# Editing an antibody Fv against Cafeteria roenbergensis dynein light chain

Target, dynein light chain: MSDTKRVRIGTAVVNISTMSPAMARQAVDLATKAVRNEFTEKEMAAAIKAGMKELHPADTWHCFVGRKFSCYVSYEDGKFIYFYLGQMGVVVFAS

Starting Fv, numbered sequentially along each chain: VH: QVQLQQPGAELVKPGASVKLSCKASGYNYKFYMFHWVKQRPGHGLEWIGEINPHRGNENYNEKIQKKATLTADKSSSTAFMQLSSLTSEDSAVYYCARSFLGFAMDVWGAGTTVTVSS VL: DILLTQSPAILSVSPGERVSFSCRASQSVDFSVHWYQQRTNGSPRLLIKYASQTVSGIPSRFSGSGSGTDFTLSINSVESEDIANYYCQQTYDDEITFGSGTKLEIK

All structures and binding effects here are computed rather than measured, and may be mistaken.

## 1. VH Phe31→Arg/VH Arg55→Gln/VL Tyr92→Asp

In the starting parent, VH Phe31 lies against target Phe39, Glu43, Ala46 and Ala47. VH Arg55 touches target Phe39 and hydrogen-bonds to the Glu38 backbone, while VL Tyr92 rests on target Arg25.

According to the structural model, these edits greatly decrease binding. No reliable pose emerges, so contacts cannot explain the loss, and the parent stays.

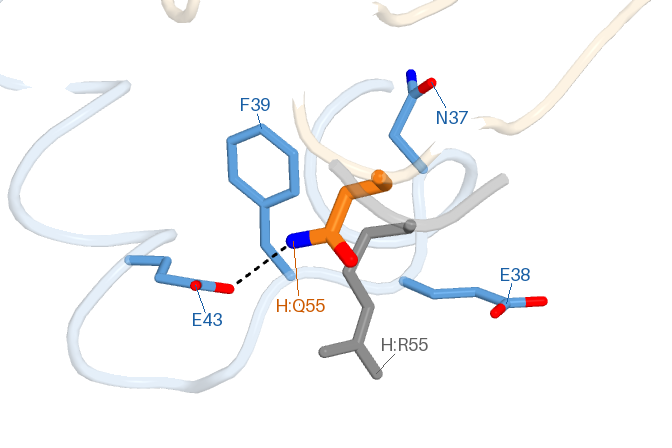
VH Arg55→Gln near target Glu38 and Phe39, with the old side chain gray, the new one orange and target residues blue. In every panel, a dashed line is a polar contact in that particular model; the text counts only contacts that most of the models share.

## 2. VL Tyr92→Asp

This mutant changes only the CDR-L3 tyrosine resting on target Arg25. Predicted engagement persists essentially unchanged, and the parent is kept. Aspartate only grazes Arg25, suggesting that the ring is dispensable and that the first mutant's loss involves its VH edits.

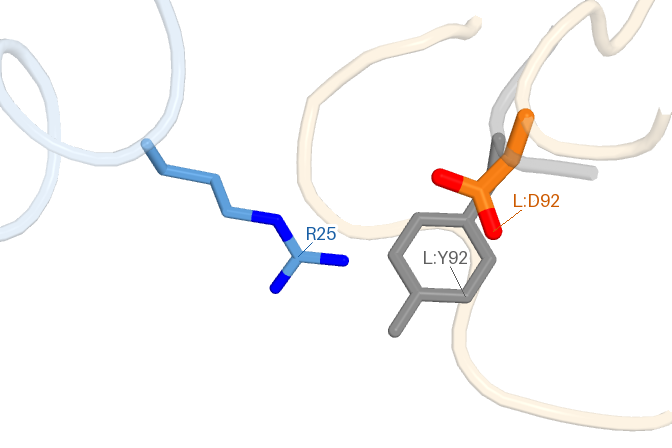
VL Tyr92→Asp beside target Arg25.

## 3. VH Gly102→Ile

VH Gly102, in CDR-H3, scarcely reaches target Lys33. In the isoleucine mutant, the modelled hold on the target is stronger, and it becomes the parent.

Isoleucine lies against target Asp29, Leu30 and Lys33, while neighbouring VH Phe103 trades Asp29 and Lys33 for target Gly51. The branched side chain probably covers helical surface that glycine cannot fill.

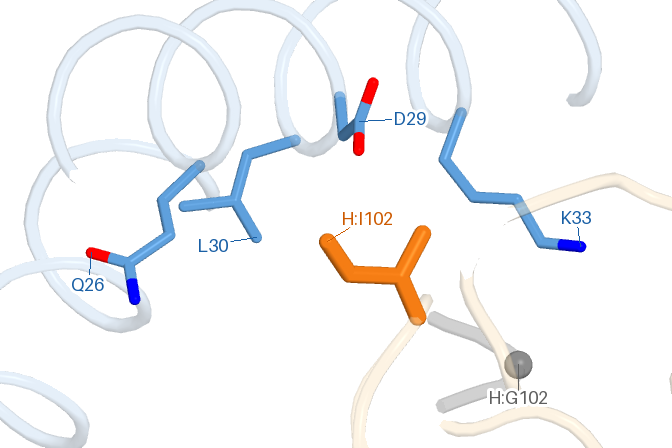
VH Gly102→Ile with target Asp29, Leu30 and Lys33.

## 4. VH Arg55→Lys/VL Phe31→Asn/VL Gln53→Met

VH Arg55 now touches target Asn37 and Phe39, bonds to the Glu38 backbone and pairs with Glu43. VL Phe31 contacts target Ala22, and VL Gln53 brushes target Leu55.

With these edits installed, the Fv is expected to be a superior binder, and all three carry forward. Lysine preserves arginine's interactions and adds packing on Glu38, asparagine only skims target Gln26, and methionine settles against Leu55. That nonpolar contact may help, although no edit is tested alone.

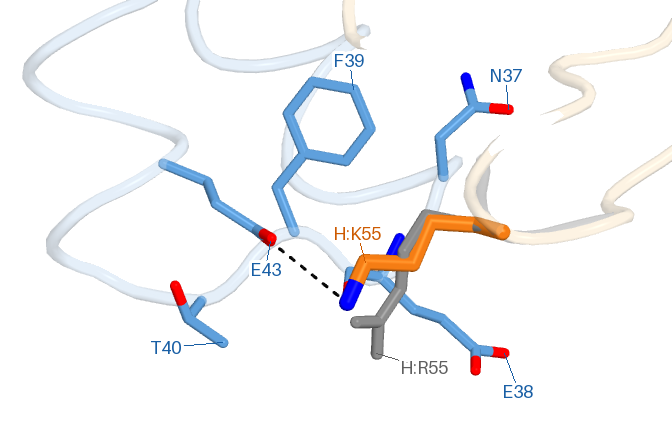
VH Arg55→Lys with target Asn37, Glu38, Phe39 and Glu43.

## 5. VH Phe31→Trp/VH Phe100→Leu/VL Asp94→Tyr

VH Phe31 covers target Phe39, Glu43, Ala46 and Ala47, and VH Phe100 covers target Ala47, Ala50 and Gly51. VL Asp94 forms a salt bridge with target Arg36.

The mutant shows sharply reduced predicted binding and is dropped. Tryptophan loses Glu43, leucine finds no lasting contact, and tyrosine touches Arg36 without a charge pair. A surface of alanine and glycine may suit a flat ring better than leucine, but any of these losses could contribute.

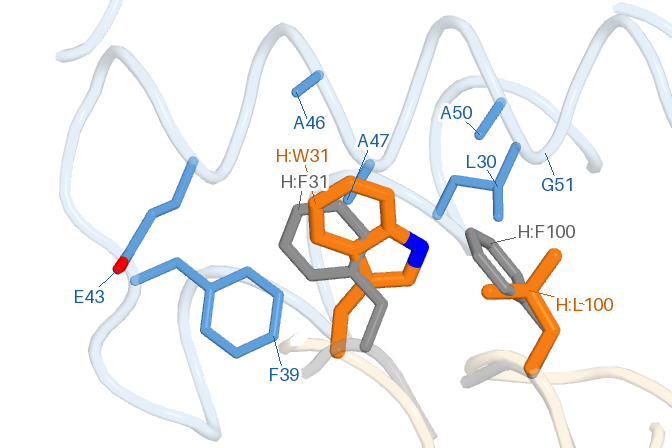
VH Phe31→Trp/VH Phe100→Leu with target Phe39, Ala47, Ala50 and Gly51.

## 6. VH Phe34→Met

VH Phe34, in CDR-H1, has no persistent target contact. According to the model, the edit leaves binding about the same, so the parent remains. Methionine also stays off the target, which may explain the tolerance, although VH Lys30 loses its salt bridge to target Glu43.

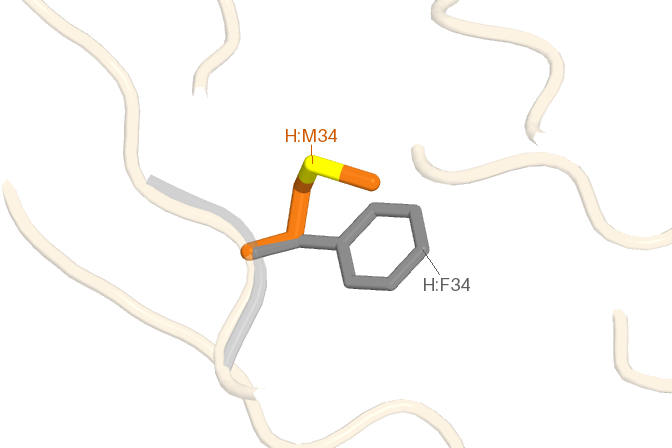
VH Phe34→Met, with no target residue near enough to draw.

## 7. VL Asp94→Glu

VL Asp94, in CDR-L3, pairs with target Arg36. Computed engagement is roughly unchanged, and aspartate is retained. The longer glutamate bridges to both target Lys33 and Arg36, but the cost of ordering and desolvating it may cancel the gain.

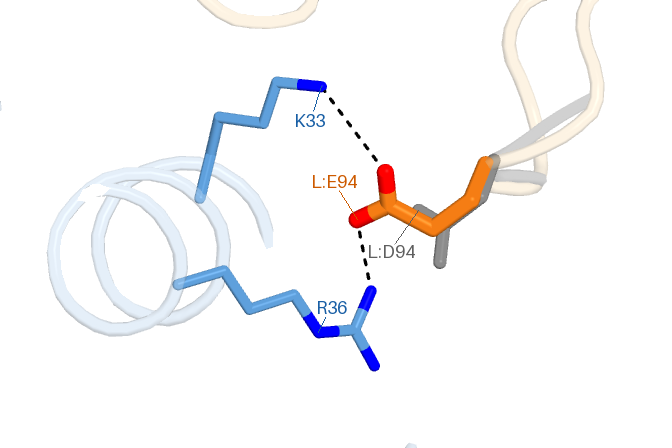
VL Asp94→Glu with target Lys33 and Arg36.

## 8. VH Asn52→Ser/VH Phe103→Leu/VL Tyr92→Phe

VH Asn52 touches target Phe39, and VH Phe103 spans target Leu30, Gly51, Glu54 and Leu55. VL Tyr92 packs against target Arg25 and hydrogen-bonds to it.

In this mutant, the predicted hold is stronger, making it the parent. Serine contacts target Asn37, leucine keeps Glu54 and Leu55, and phenylalanine holds Arg25 through packing and a backbone hydrogen bond. VH Lys30 and VH His54 gain contact with target Phe39, and the histidine bonds to the target's Glu38 backbone. Smaller side chains may let the loops seat better, though the credit cannot be divided.

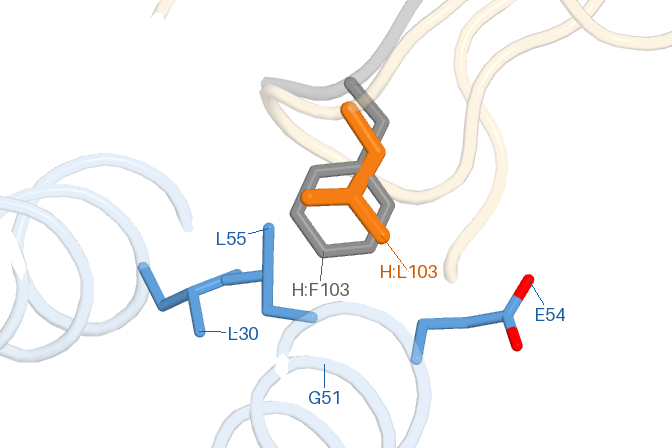
VH Phe103→Leu with target Leu30, Gly51, Glu54 and Leu55.

## 9. VH His54→Lys/VL Val29→Ile/VL Ile96→Tyr

VH His54, in CDR-H2, holds the target's Glu38 backbone and Phe39, while neither VL residue makes steady contact. With these edits installed, the Fv is predicted to be a far inferior binder, and the parent stands.

Lysine trades the backbone bond for a salt bridge to target Glu43. Isoleucine remains off the target, and tyrosine grazes target Lys33. The lost bond may matter, and the bulkier VL residues might disturb their loops.

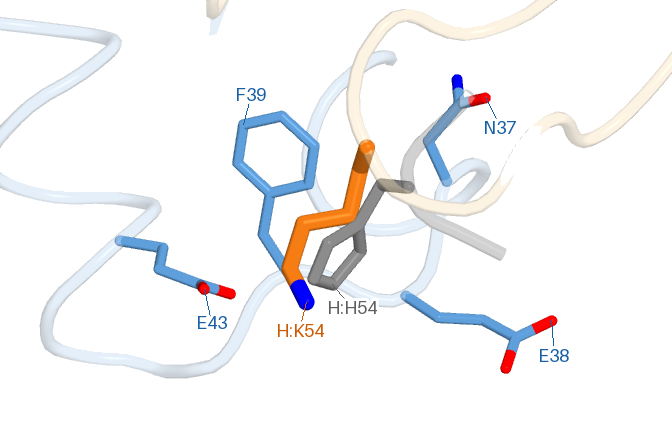
VH His54→Lys with target Glu38, Phe39 and Glu43.

## 10. VH Glu50→Tyr/VL Asp30→Glu/VL Tyr50→Val

VH Glu50 pairs with target Lys33, VL Asp30 brushes target Ala22 and Arg25, and VL Tyr50 leans on target Leu55. The mutant shows greatly reduced binding in the model and is set aside.

The pose shifts, and all three new side chains make only glancing contacts. Removing a salt bridge and aromatic packing together plausibly unseats the Fv.

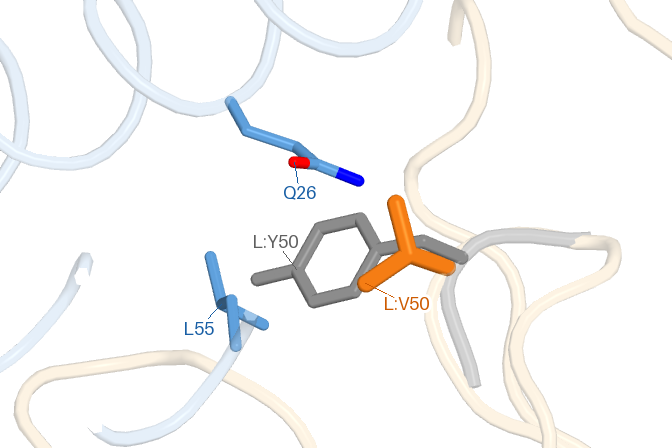
VL Tyr50→Val near target Gln26 and Leu55, with the old binder overlaid on the new pose.

## 11. VH His54→Lys

Here only the histidine contacting the target's Glu38 backbone and Phe39 changes. According to the structural model, the edit decreases binding, so histidine stays.

Lysine keeps Phe39 and pairs with target Glu43, but the backbone bond disappears, as do VH Asn57's contacts with target Asn37 and Glu38. The charge pair apparently cannot replace this network. The larger loss in mutant 9 suggests that its VL edits add harm.

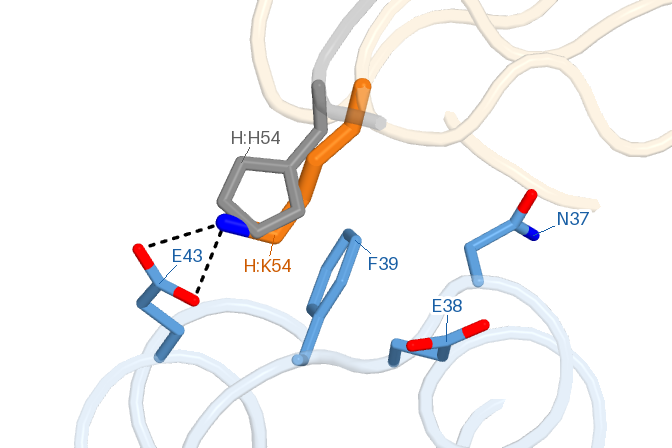
VH His54→Lys beside target Asn37, Glu38, Phe39 and Glu43.

## 12. VH Phe31→Met/VH Phe100→Ile/VL Phe92→Gln

The two VH rings cover target Phe39 and the helix face from Glu43 to Gly51, while VL Phe92 holds target Arg25. Predicted engagement wanes, and the parent is kept.

Methionine retains only target Ala46 and Ala47, isoleucine only Ala50, and glutamine has no stable contact. Since mutant 2 tolerates losing the ring at VL 92, reduced VH coverage is the likelier cause.

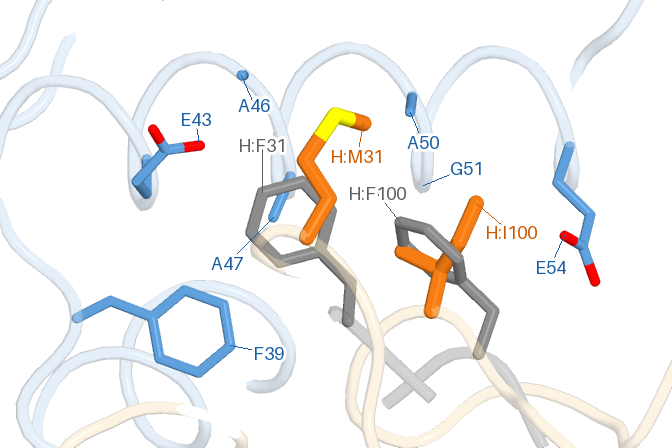
VH Phe31→Met/VH Phe100→Ile with target Phe39, Ala46, Ala47 and Ala50.

## 13. VH Phe31→Ser/VH His54→Lys/VL Thr91→Asn

VH Phe31 and VH His54 share target Phe39, also reaching the adjoining helix and the Glu38 backbone, respectively. VL Thr91 has no steady target partner.

In this mutant, the computed hold is much weaker, and no edit is retained. Serine touches only Phe39, lysine again swaps the backbone bond for target Glu43, and asparagine stays uninvolved. Lost helix packing probably explains why this fares worse than the lysine edit alone.

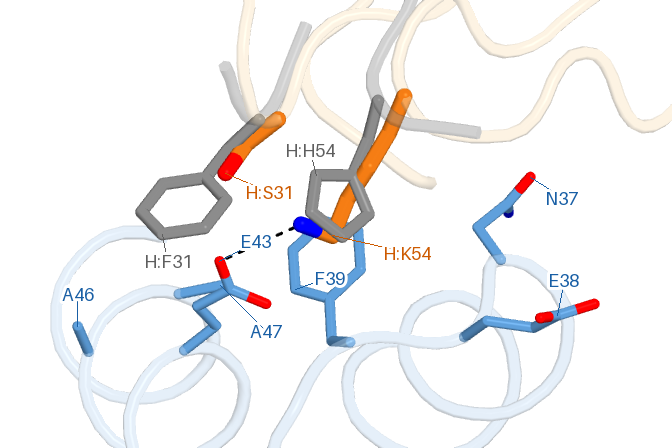
VH Phe31→Ser/VH His54→Lys with target Glu38, Phe39, Glu43 and Ala47.

## 14. VH Met33→Asp

VH Met33, in CDR-H1, lies against target Lys33. With aspartate installed, the Fv is expected to be a far poorer binder, so methionine stays.

Aspartate forms a salt bridge with Lys33, but in the parent VH Glu50 already supplies one. A second carboxylate probably brings repulsion and a desolvation cost while sacrificing nonpolar packing.

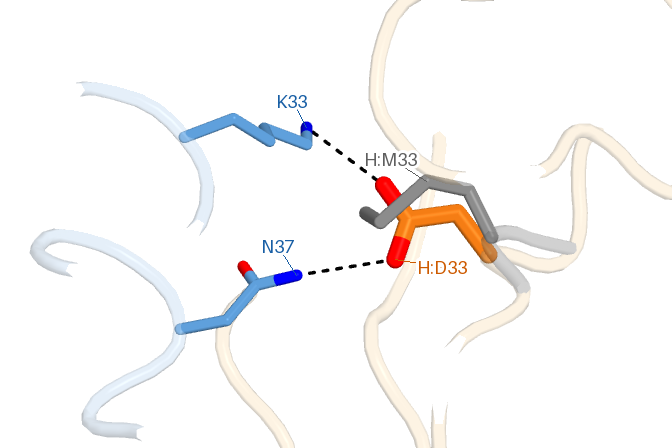
VH Met33→Asp with target Lys33 and Asn37.

## 15. VH Lys30→Phe/VH Asn57→Gly/VL Asp30→Glu

VH Lys30 touches target Phe39 and pairs with Glu43. VH Asn57 contacts target Asn37 and hydrogen-bonds to Glu38 and the Arg36 backbone. VL Asp30 skims target Ala22 and Arg25.

The mutant shows reduced predicted binding and is not adopted. Phenylalanine keeps the packing without the charge pair, and glycine loses the loop contacts. Glutamate gains a salt bridge to Arg25, apparently too little to compensate.

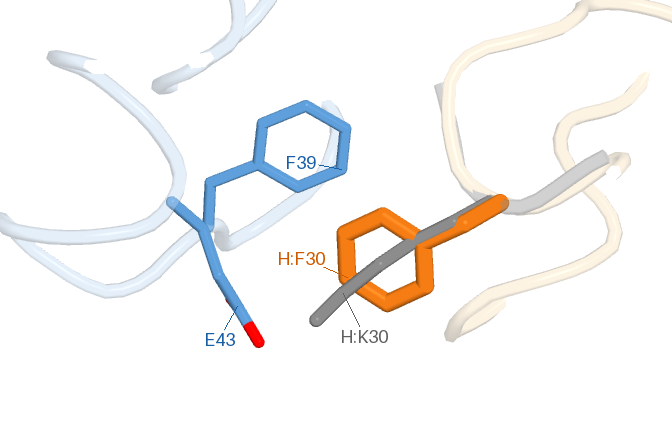
VH Lys30→Phe with target Phe39 and Glu43.

## What this target wants from a binder

The best design is mutant 8, predicted to bind far better than the start. It carries VH Asn52→Ser/Arg55→Lys/Gly102→Ile/Phe103→Leu and VL Phe31→Asn/Gln53→Met/Tyr92→Phe.

Final sequence: VH: QVQLQQPGAELVKPGASVKLSCKASGYNYKFYMFHWVKQRPGHGLEWIGEISPHKGNENYNEKIQKKATLTADKSSSTAFMQLSSLTSEDSAVYYCARSFLILAMDVWGAGTTVTVSS VL: DILLTQSPAILSVSPGERVSFSCRASQSVDNSVHWYQQRTNGSPRLLIKYASMTVSGIPSRFSGSGSGTDFTLSINSVESEDIANYYCQQTFDDEITFGSGTKLEIK

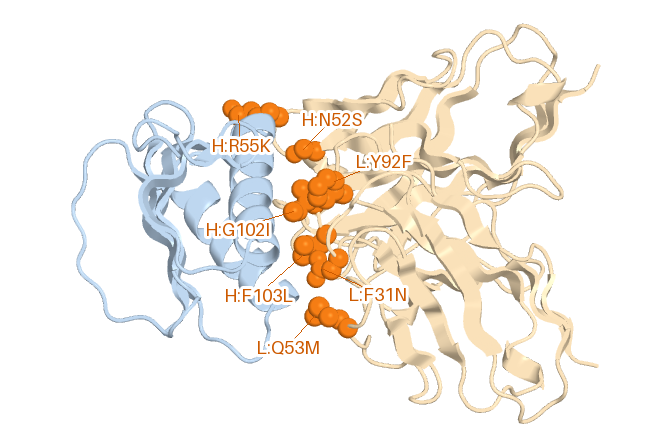
The final complex, with the target pale blue, the binder pale orange and side chains that differ from the start as orange spheres.

The predictions favor nonpolar coverage of the target's helices. Single edits support VH Ile102 and VH Met33 around target Lys33. Combined edits suggest phenylalanine at VH 31 and VH 100 over the alanine-rich face, with VH Leu103, VL Tyr50 and VL Met53 around target Leu55.

Along target Arg36 to Phe39, they favor hydrogen bonding from VH His54 and, less certainly, VH Asn57. The salt bridges of VH Lys30, VH Glu50 and VL Asp94 appear worth keeping, with glutamate equally acceptable at VL 94. The predictions disfavor replacing the two VH rings, and trading packing or a backbone hydrogen bond for an extra salt bridge.